# Mutational analysis of a nanobody designed against CHCHD7

The target is human coiled-coil-helix-coiled-coil-helix domain-containing protein 7 (CHCHD7).

Target sequence: MPSVTQRLRDPDINPCLSESDASTRCLDENNYDRERCSTYFLRYKNCRRFWNSIVMQRRKNGVKPFMPTAAERDEILRAVGNMPY

Starting nanobody, numbered sequentially along the chain: EVQLVESGGGLVQPGRSLTLSCAASGFTFSSYAMGWYRQAPGKQRELVAAIYSGSTLYADSVKGRFTISRDNAKNSIYLQMNSLRPEDTALYYCAAPEYDWGTYWDELGYDYWGQGTQVTVSS

In silico complex, binder last:
């Protein structure tokens, strides 16, 4: 049984790993000065907001899994054209 | 608007028990990941326990002593704290995310936080 930490690091479950890691790295590098990291936090929040909208659309249309896999997310981002977060 | 209200903190002797409560309002509760965090003076805020859809997660330091639970009818989560130790002294926070994907979040993924309830364990 995978641990919760392993589930959080699973790219098929967590679409915003890079944004989360960038935010944490910023805190580590700046002595936890949150104001210096606000751009990273915003990007992380925007990432979560974007994928939530996709999940809501897939729920409405009955498409499973509701959170797209990493491969499906790559296809969705390619189709969008510009990075949405 | 989402509100989280913690209660149940207090001053207790080592070895005793406390139950913390967190009442949530302003969102549909039943499938949300929610968590308890704590922050001791001079330390960073740390995860204590989280619950998602009946699955639970505990920090190693509290496993076997603390139990998180959920009552969907009351829109509440609870933290039963047994065998309390001085190192459990902290301000305890309840947290919830804005977006419900059906998974646990790192600390930065929780958008709503209560004001906290103080737990002090001293002899």
């Amino acid at each position: 049984m995978p641990s919760v930490t392993q589930r959080l690091r699973d790219p098929d479950i967590n679409p915003c790993l890079s944004e989360s890691d960038a935010s944490t790295r910023c805190l580590d590098e700046n002595n936890y000065d949150r104001e210096r990291c606000s751009t990273y936090f915003l990007r992380y929040k925007n990432c979560r907001r974007f994928w939530n909208s996709i999940v809501m659309q897939r729920r409405k249309n009955g498409v499973k899994p509701f959170m797209p896999t990493a491969a499906e997310r790559d296809e969705i981002l390619r189709a969008v054209g510009n990075m949405p977060y | 608007e989402v509100q989280l209200v913690e209660s149940g903190g207090g001053l207790v002797q080592p070895g005793r028990s406390l139950t913390l409560s967190c009442a949530a309002s302003g969102f549909t509760f039943s499938s949300y990941a929610m968590g308890w965090y704590r922050q001791a003076p001079g330390k960073q805020r740390e995860l204590v326990a989280a619950i998602y859809s009946g699955s639970t997660l505990y920090a190693d330091s509290v496993k076997g002593r603390f139990t998180i639970s959920r009552d969907n009818a009351k829109n509440s989560i609870y933290l039963q704290m047994n065998s309390l130790r001085p190192e459990d002294t902290a301000l305890y926070y309840c947290a919830a995310p804005e977006y419900d994907w059906g998974t646990y979040w790192d600390e930065l993924g929780y958008d709503y936080w209560g004001q906290g309830t103080q737990v002090t364990v001293s002899s």

All structures and binding changes described here are computational predictions, not laboratory measurements.

## 1. S55D/W105F

Our calculations indicate that S55D/W105F is neutral toward complex formation, so the starting design remains the incumbent. In CDR2, Ser55 has no stable partner, whereas Asp55 forms a salt bridge with target Arg7. In CDR3, Phe105 lies against target Arg48 as the tryptophan did, but binder Leu108 loses its backbone hydrogen bond to that arginine. The gain and loss may cancel.

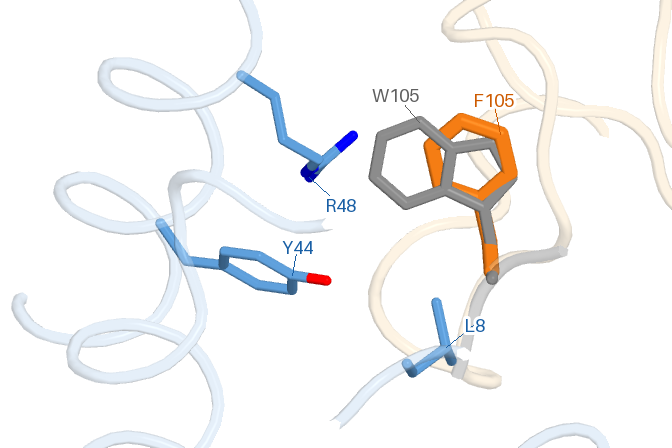
W105F near target Leu8, Tyr44 and Arg48, with the old side chain in gray, the new one in orange and target residues in blue. Here and below, any dashes link polar atoms that lie close in one sampled model; the text follows the consensus of the predictions, so the two can differ.

## 2. D100S/W105F

All told, the D100S/W105F variant is predicted to bind slightly more strongly, and it becomes the incumbent. Ser100 gives up the backbone hydrogen bond between Asp100 and target Arg59, while binder Trp101 gains a hydrogen bond to target Asn52. Where Trp105 met target Arg48, Phe105 rests on target Leu8 and Arg9. Leucine is a plausible partner for a phenyl ring, but neither mutation can be credited alone.

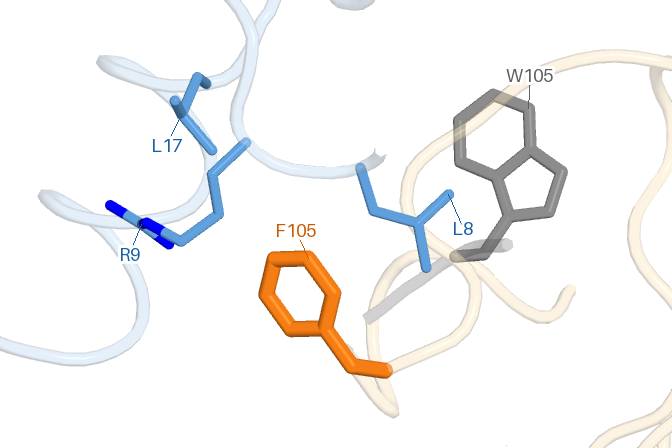
W105F near target Leu8, Arg9 and Leu17, with the old binder superimposed on the new pose.

## 3. S100D/E107Y

The predicted effect of S100D/E107Y is a large impairment, and the incumbent stands. Unlike serine, Asp100 forms a salt bridge with target Arg59. However, the bridge from Glu107 in CDR3 to target Arg34 disappears, and the uncharged tyrosine finds no lasting partner. The binder shifts, and its Trp101 loses target Trp51 and Asn52. Glu107 may therefore help to orient the loop.

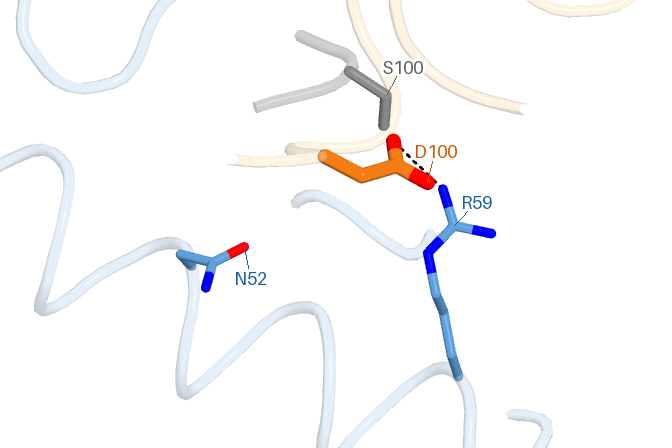
S100D beside target Asn52 and Arg59.

## 4. S100D/Y104L

S100D/Y104L leaves predicted binding essentially unchanged and is not retained. Asp100 again pairs with target Arg59. In CDR3, Leu104 keeps the tyrosine's contact with target Leu8 and adds target Asn14 and Leu17, suggesting that an aliphatic side chain can serve here. Since Asp100 is tolerated in this pairing, E107Y is the likelier cause of the preceding loss.

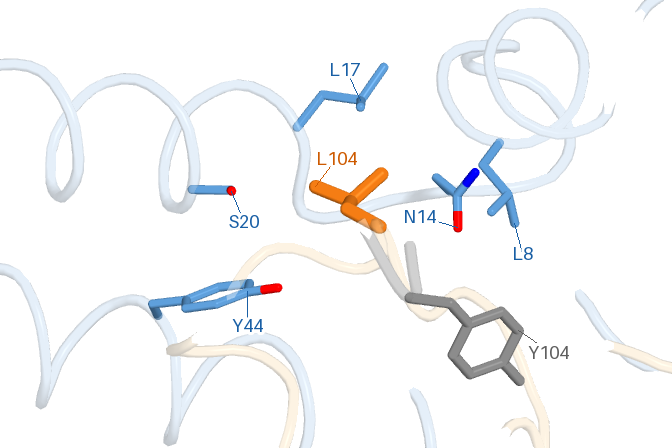
Y104L among target Leu8, Asn14, Leu17, Ser20 and Tyr44.

## 5. S100D/E107S

S100D/E107S, applied to the incumbent, is predicted to yield a far looser binder and is set aside. The variant cannot be placed reliably on the target, so its contacts cannot be interpreted. Serine lacks the charge and reach with which Glu107 engages target Arg34. Large losses with both a bulky and a small replacement suggest that the glutamate itself matters.

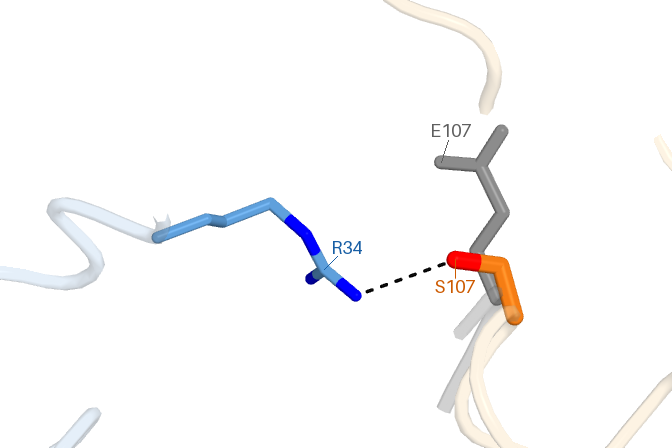
E107S and target Arg34, with the old binder superimposed on the new pose.

## 6. S100N

After S100N, the binder is expected to hold the target slightly more loosely than the incumbent, which is kept. Ser100 has no persistent contact, and Asn100 only grazes target Asn52 and Arg59, while binder Phe105 loses target Arg9. The neutral amide may add bulk without the charge pairing available to aspartate.

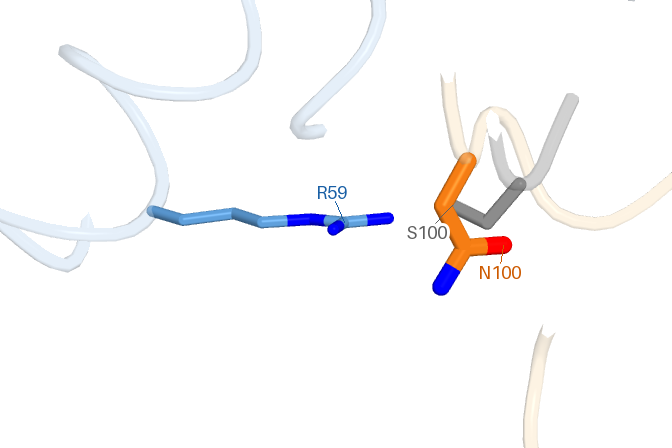
S100N beside target Arg59.

## 7. Y52E/S100D

Our calculations indicate that Y52E/S100D slightly favors complex formation, and both mutations are carried forward. In CDR2, Tyr52's packing against target Val4 and Leu8 gives way to a salt bridge from Glu52 to target Arg7. Asp100 replaces the unengaged serine and pairs with target Arg59. Binder Phe105 exchanges target Arg9 for Val4, and binder Leu108 gains target Leu27. Matching acids to arginines plausibly helps, although the two contributions are not separated.

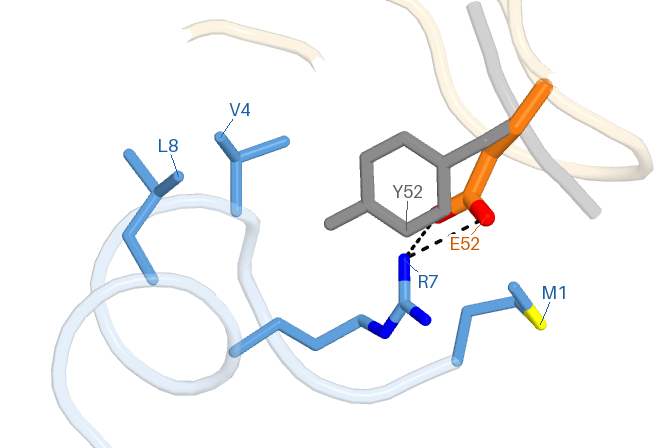
Y52E near target Met1, Val4, Arg7 and Leu8.

## 8. E52Y/G102D/Y110F

All told, the E52Y/G102D/Y110F variant is predicted to bind much like the incumbent and does not replace it. Tyr52 trades the salt bridge to target Arg7 for a hydrogen bond, and lies against both that residue and target Val4. In CDR3, Asp102 forms a salt bridge with target Arg48 where glycine had no partner, while neither ring at position 110 engages the target. One charge pair may simply compensate for the other.

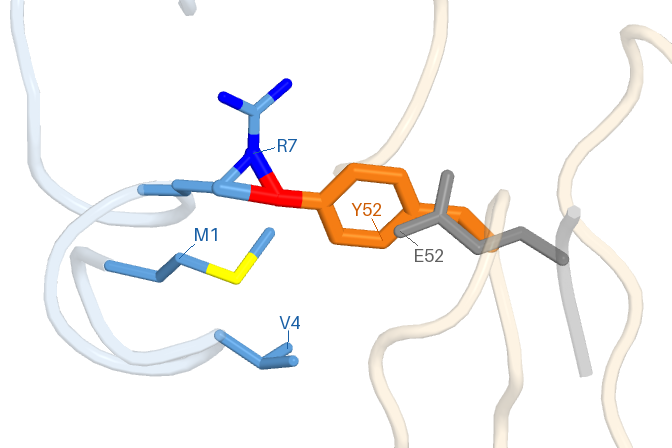
E52Y near target Met1, Val4 and Arg7.

## 9. E52Y/G102N

E52Y/G102N is a probable wash in the calculations, leaving the incumbent in place. The salt bridge to target Arg7 is lost, and this time Tyr52 makes no lasting contact. Asn102, replacing the unengaged glycine, merely brushes target Arg48, while binder Tyr104 gains a hydrogen bond to the backbone of target Cys16. The Glu52 bridge thus appears modest or easily compensated.

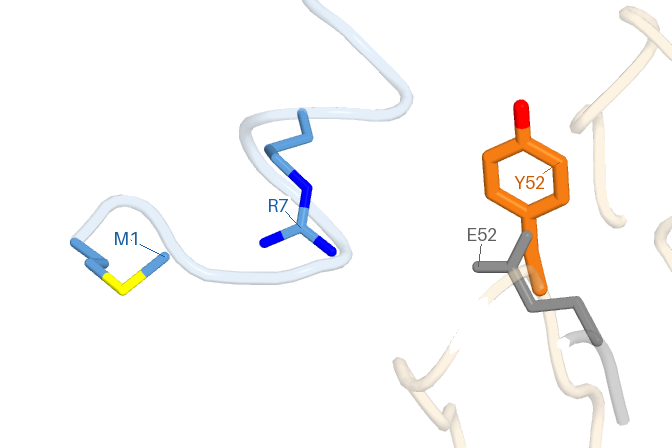
E52Y near target Met1 and Arg7.

## 10. E52Y/Y99F

E52Y/Y99F leaves modelled binding about the same and is not adopted. Tyr52 gives up the bridge to target Arg7 and, in a shifted pose, skims target Arg59. In CDR3, Phe99 preserves the tyrosine's packing against target Arg48, Arg49 and Asn52 and adds Lys45. The ring, which can lie along these long side chains, seems to matter more than the hydroxyl.

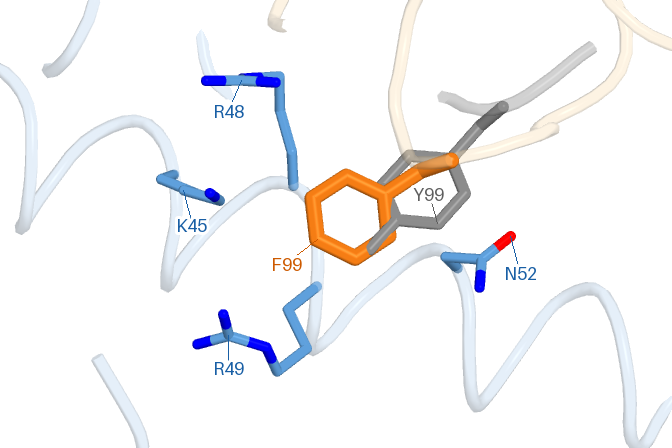
Y99F among target Lys45, Arg48, Arg49 and Asn52.

## 11. E52Y/D106E

Applied to the incumbent, E52Y/D106E yields a far looser binder in the predictions and is discarded. Asp106 in CDR3 hydrogen-bonds to target Ser20 and Tyr44. Glu106 keeps the Tyr44 bond but loses Ser20, instead bonding to target Asn14 and forming a salt bridge with target Arg48. The pose moves: position 52 exchanges target Arg7 for a hydrogen bond to Arg59, binder Tyr99 loses target Arg48 and Asn52, and binder Trp101 loses target Pro15.

Because E52Y is tolerated in trials 8 to 10, D106E is the likelier cause. Its extra methylene may spoil the fit of a short acid at this site, even though the charge is conserved.

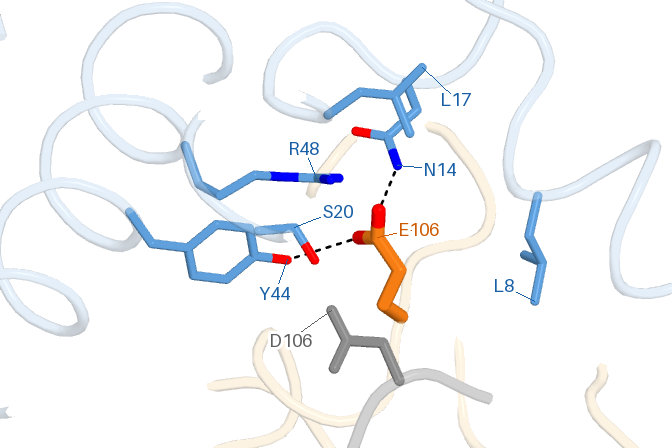
D106E among target Leu8, Asn14, Leu17, Ser20, Tyr44 and Arg48.

## 12. A96K/G102A

After A96K/G102A, the binder is expected to hold the target more tightly, and it becomes the incumbent. Neither CDR3 position has a stable target contact before or after, and binder Leu108 loses target Leu27, so the contacts do not explain the gain. Alanine may restrict the loop more than glycine does, and lysine may alter its base, but both ideas are conjecture.

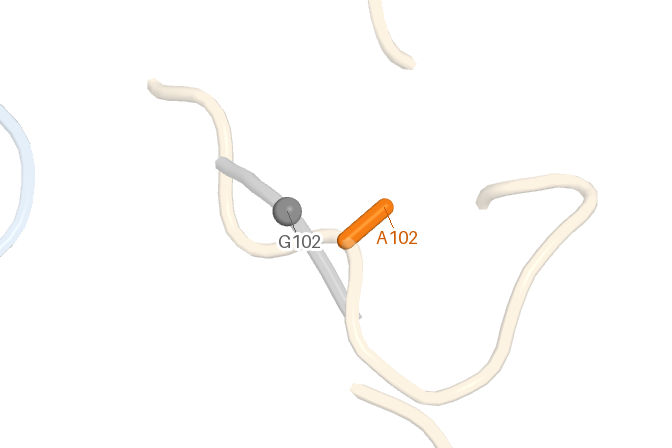
G102A, with no target residue near enough to be drawn.

## 13. E52S/A102G/Y110M

Our calculations indicate that E52S/A102G/Y110M disfavors complex formation, so the incumbent is kept. Glu52 by now only grazes target Arg7, and Ser52 has no stable partner. Gly102, unlike alanine, lightly touches target Ile13 and Asn14, while position 110 remains unengaged. Binder Thr103 and Asp111 even gain polar contacts with target Asn14 and Lys45, respectively, so contacts account poorly for the decline. Renewed flexibility at position 102 is one possibility, though that mutation is not isolated.

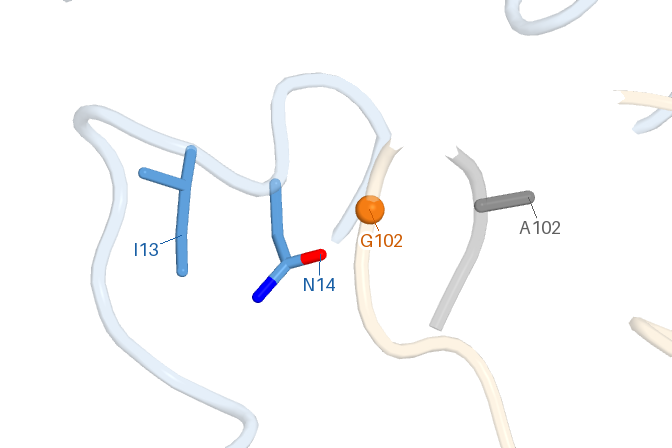
A102G beside target Ile13 and Asn14.

## 14. E52H/K96A/A102G

All told, the E52H/K96A/A102G variant is predicted to bind far more weakly, and the incumbent stands. His52 loses the marginal contact with target Arg7, position 96 stays unengaged, and Gly102 now brushes target Arg59. As the binder repositions, its Trp101 loses target Val55 and the hydrogen bond to target Asn52, and its Phe105 leaves target Leu8. This fits an indirect role for the Lys96/Ala102 pair, although His52 may share responsibility.

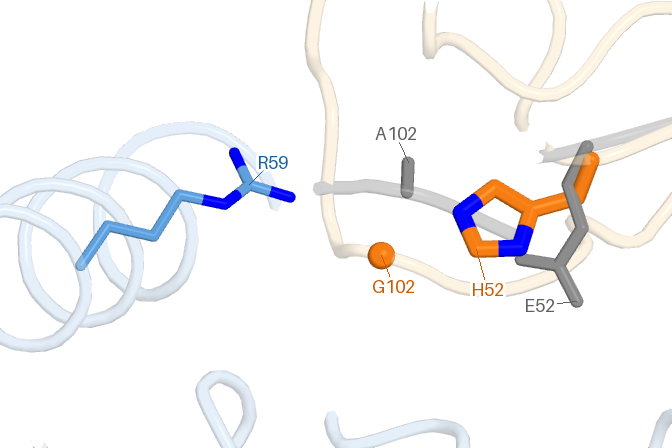
E52H and A102G with target Arg59, the old binder superimposed on the new pose.

## The resulting design and what the target favors

The best design is that of trial 12, which differs from the start by Y52E/A96K/G102A/W105F. Its predicted binding is far better than that of the starting nanobody, and its interface is modelled with moderate confidence.

Final sequence: EVQLVESGGGLVQPGRSLTLSCAASGFTFSSYAMGWYRQAPGKQRELVAAIESGSTLYADSVKGRFTISRDNAKNSIYLQMNSLRPEDTALYYCAKPEYDWATYFDELGYDYWGQGTQVTVSS

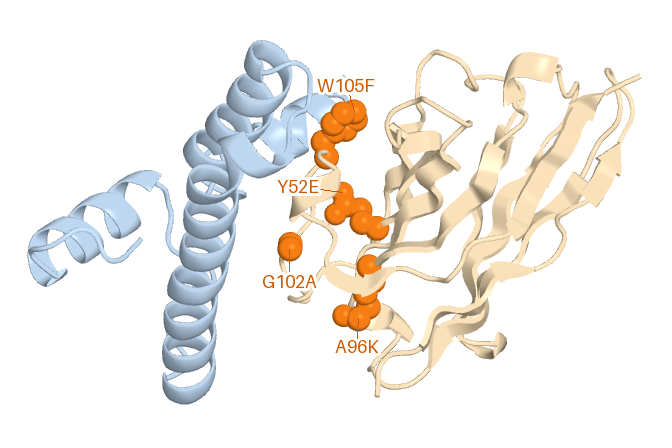
The final complex, with the target in pale blue, the binder in pale orange and side chains that differ from the start as orange spheres.

The predictions favor an interface carried by hydrophobic and acidic residues in CDR3. An aromatic ring at binder position 99 covers target Arg48, Arg49 and Asn52, while binder Trp101 sits among target Pro15, Arg48, Asn52, Val55 and Met67. Binder Phe105 meets target Leu8, binder Leu108 meets target Ser23, Phe41 and Tyr44, and position 104 appears to accept tyrosine or leucine. Among the binder's acids, Asp100 pairs with target Arg59, Asp111 with target Arg48, and Asp106 with the hydroxyl-bearing target Ser20 and Tyr44. Trp101, Leu108 and Asp111 are never mutated, so their importance is inferred from contacts alone.

The predictions also favor keeping binder Glu107, although its bridge to target Arg34 is not among the stable contacts of the final model, and keeping Lys96 and Ala102 together. Binder position 52 accepts glutamate or tyrosine. The changes to avoid are those that accompany large predicted losses: lengthening Asp106, neutralizing Glu107, and reverting positions 96 and 102 alongside His52. An added salt bridge does not by itself ensure better predicted binding, especially when the existing CDR3 packing is disturbed.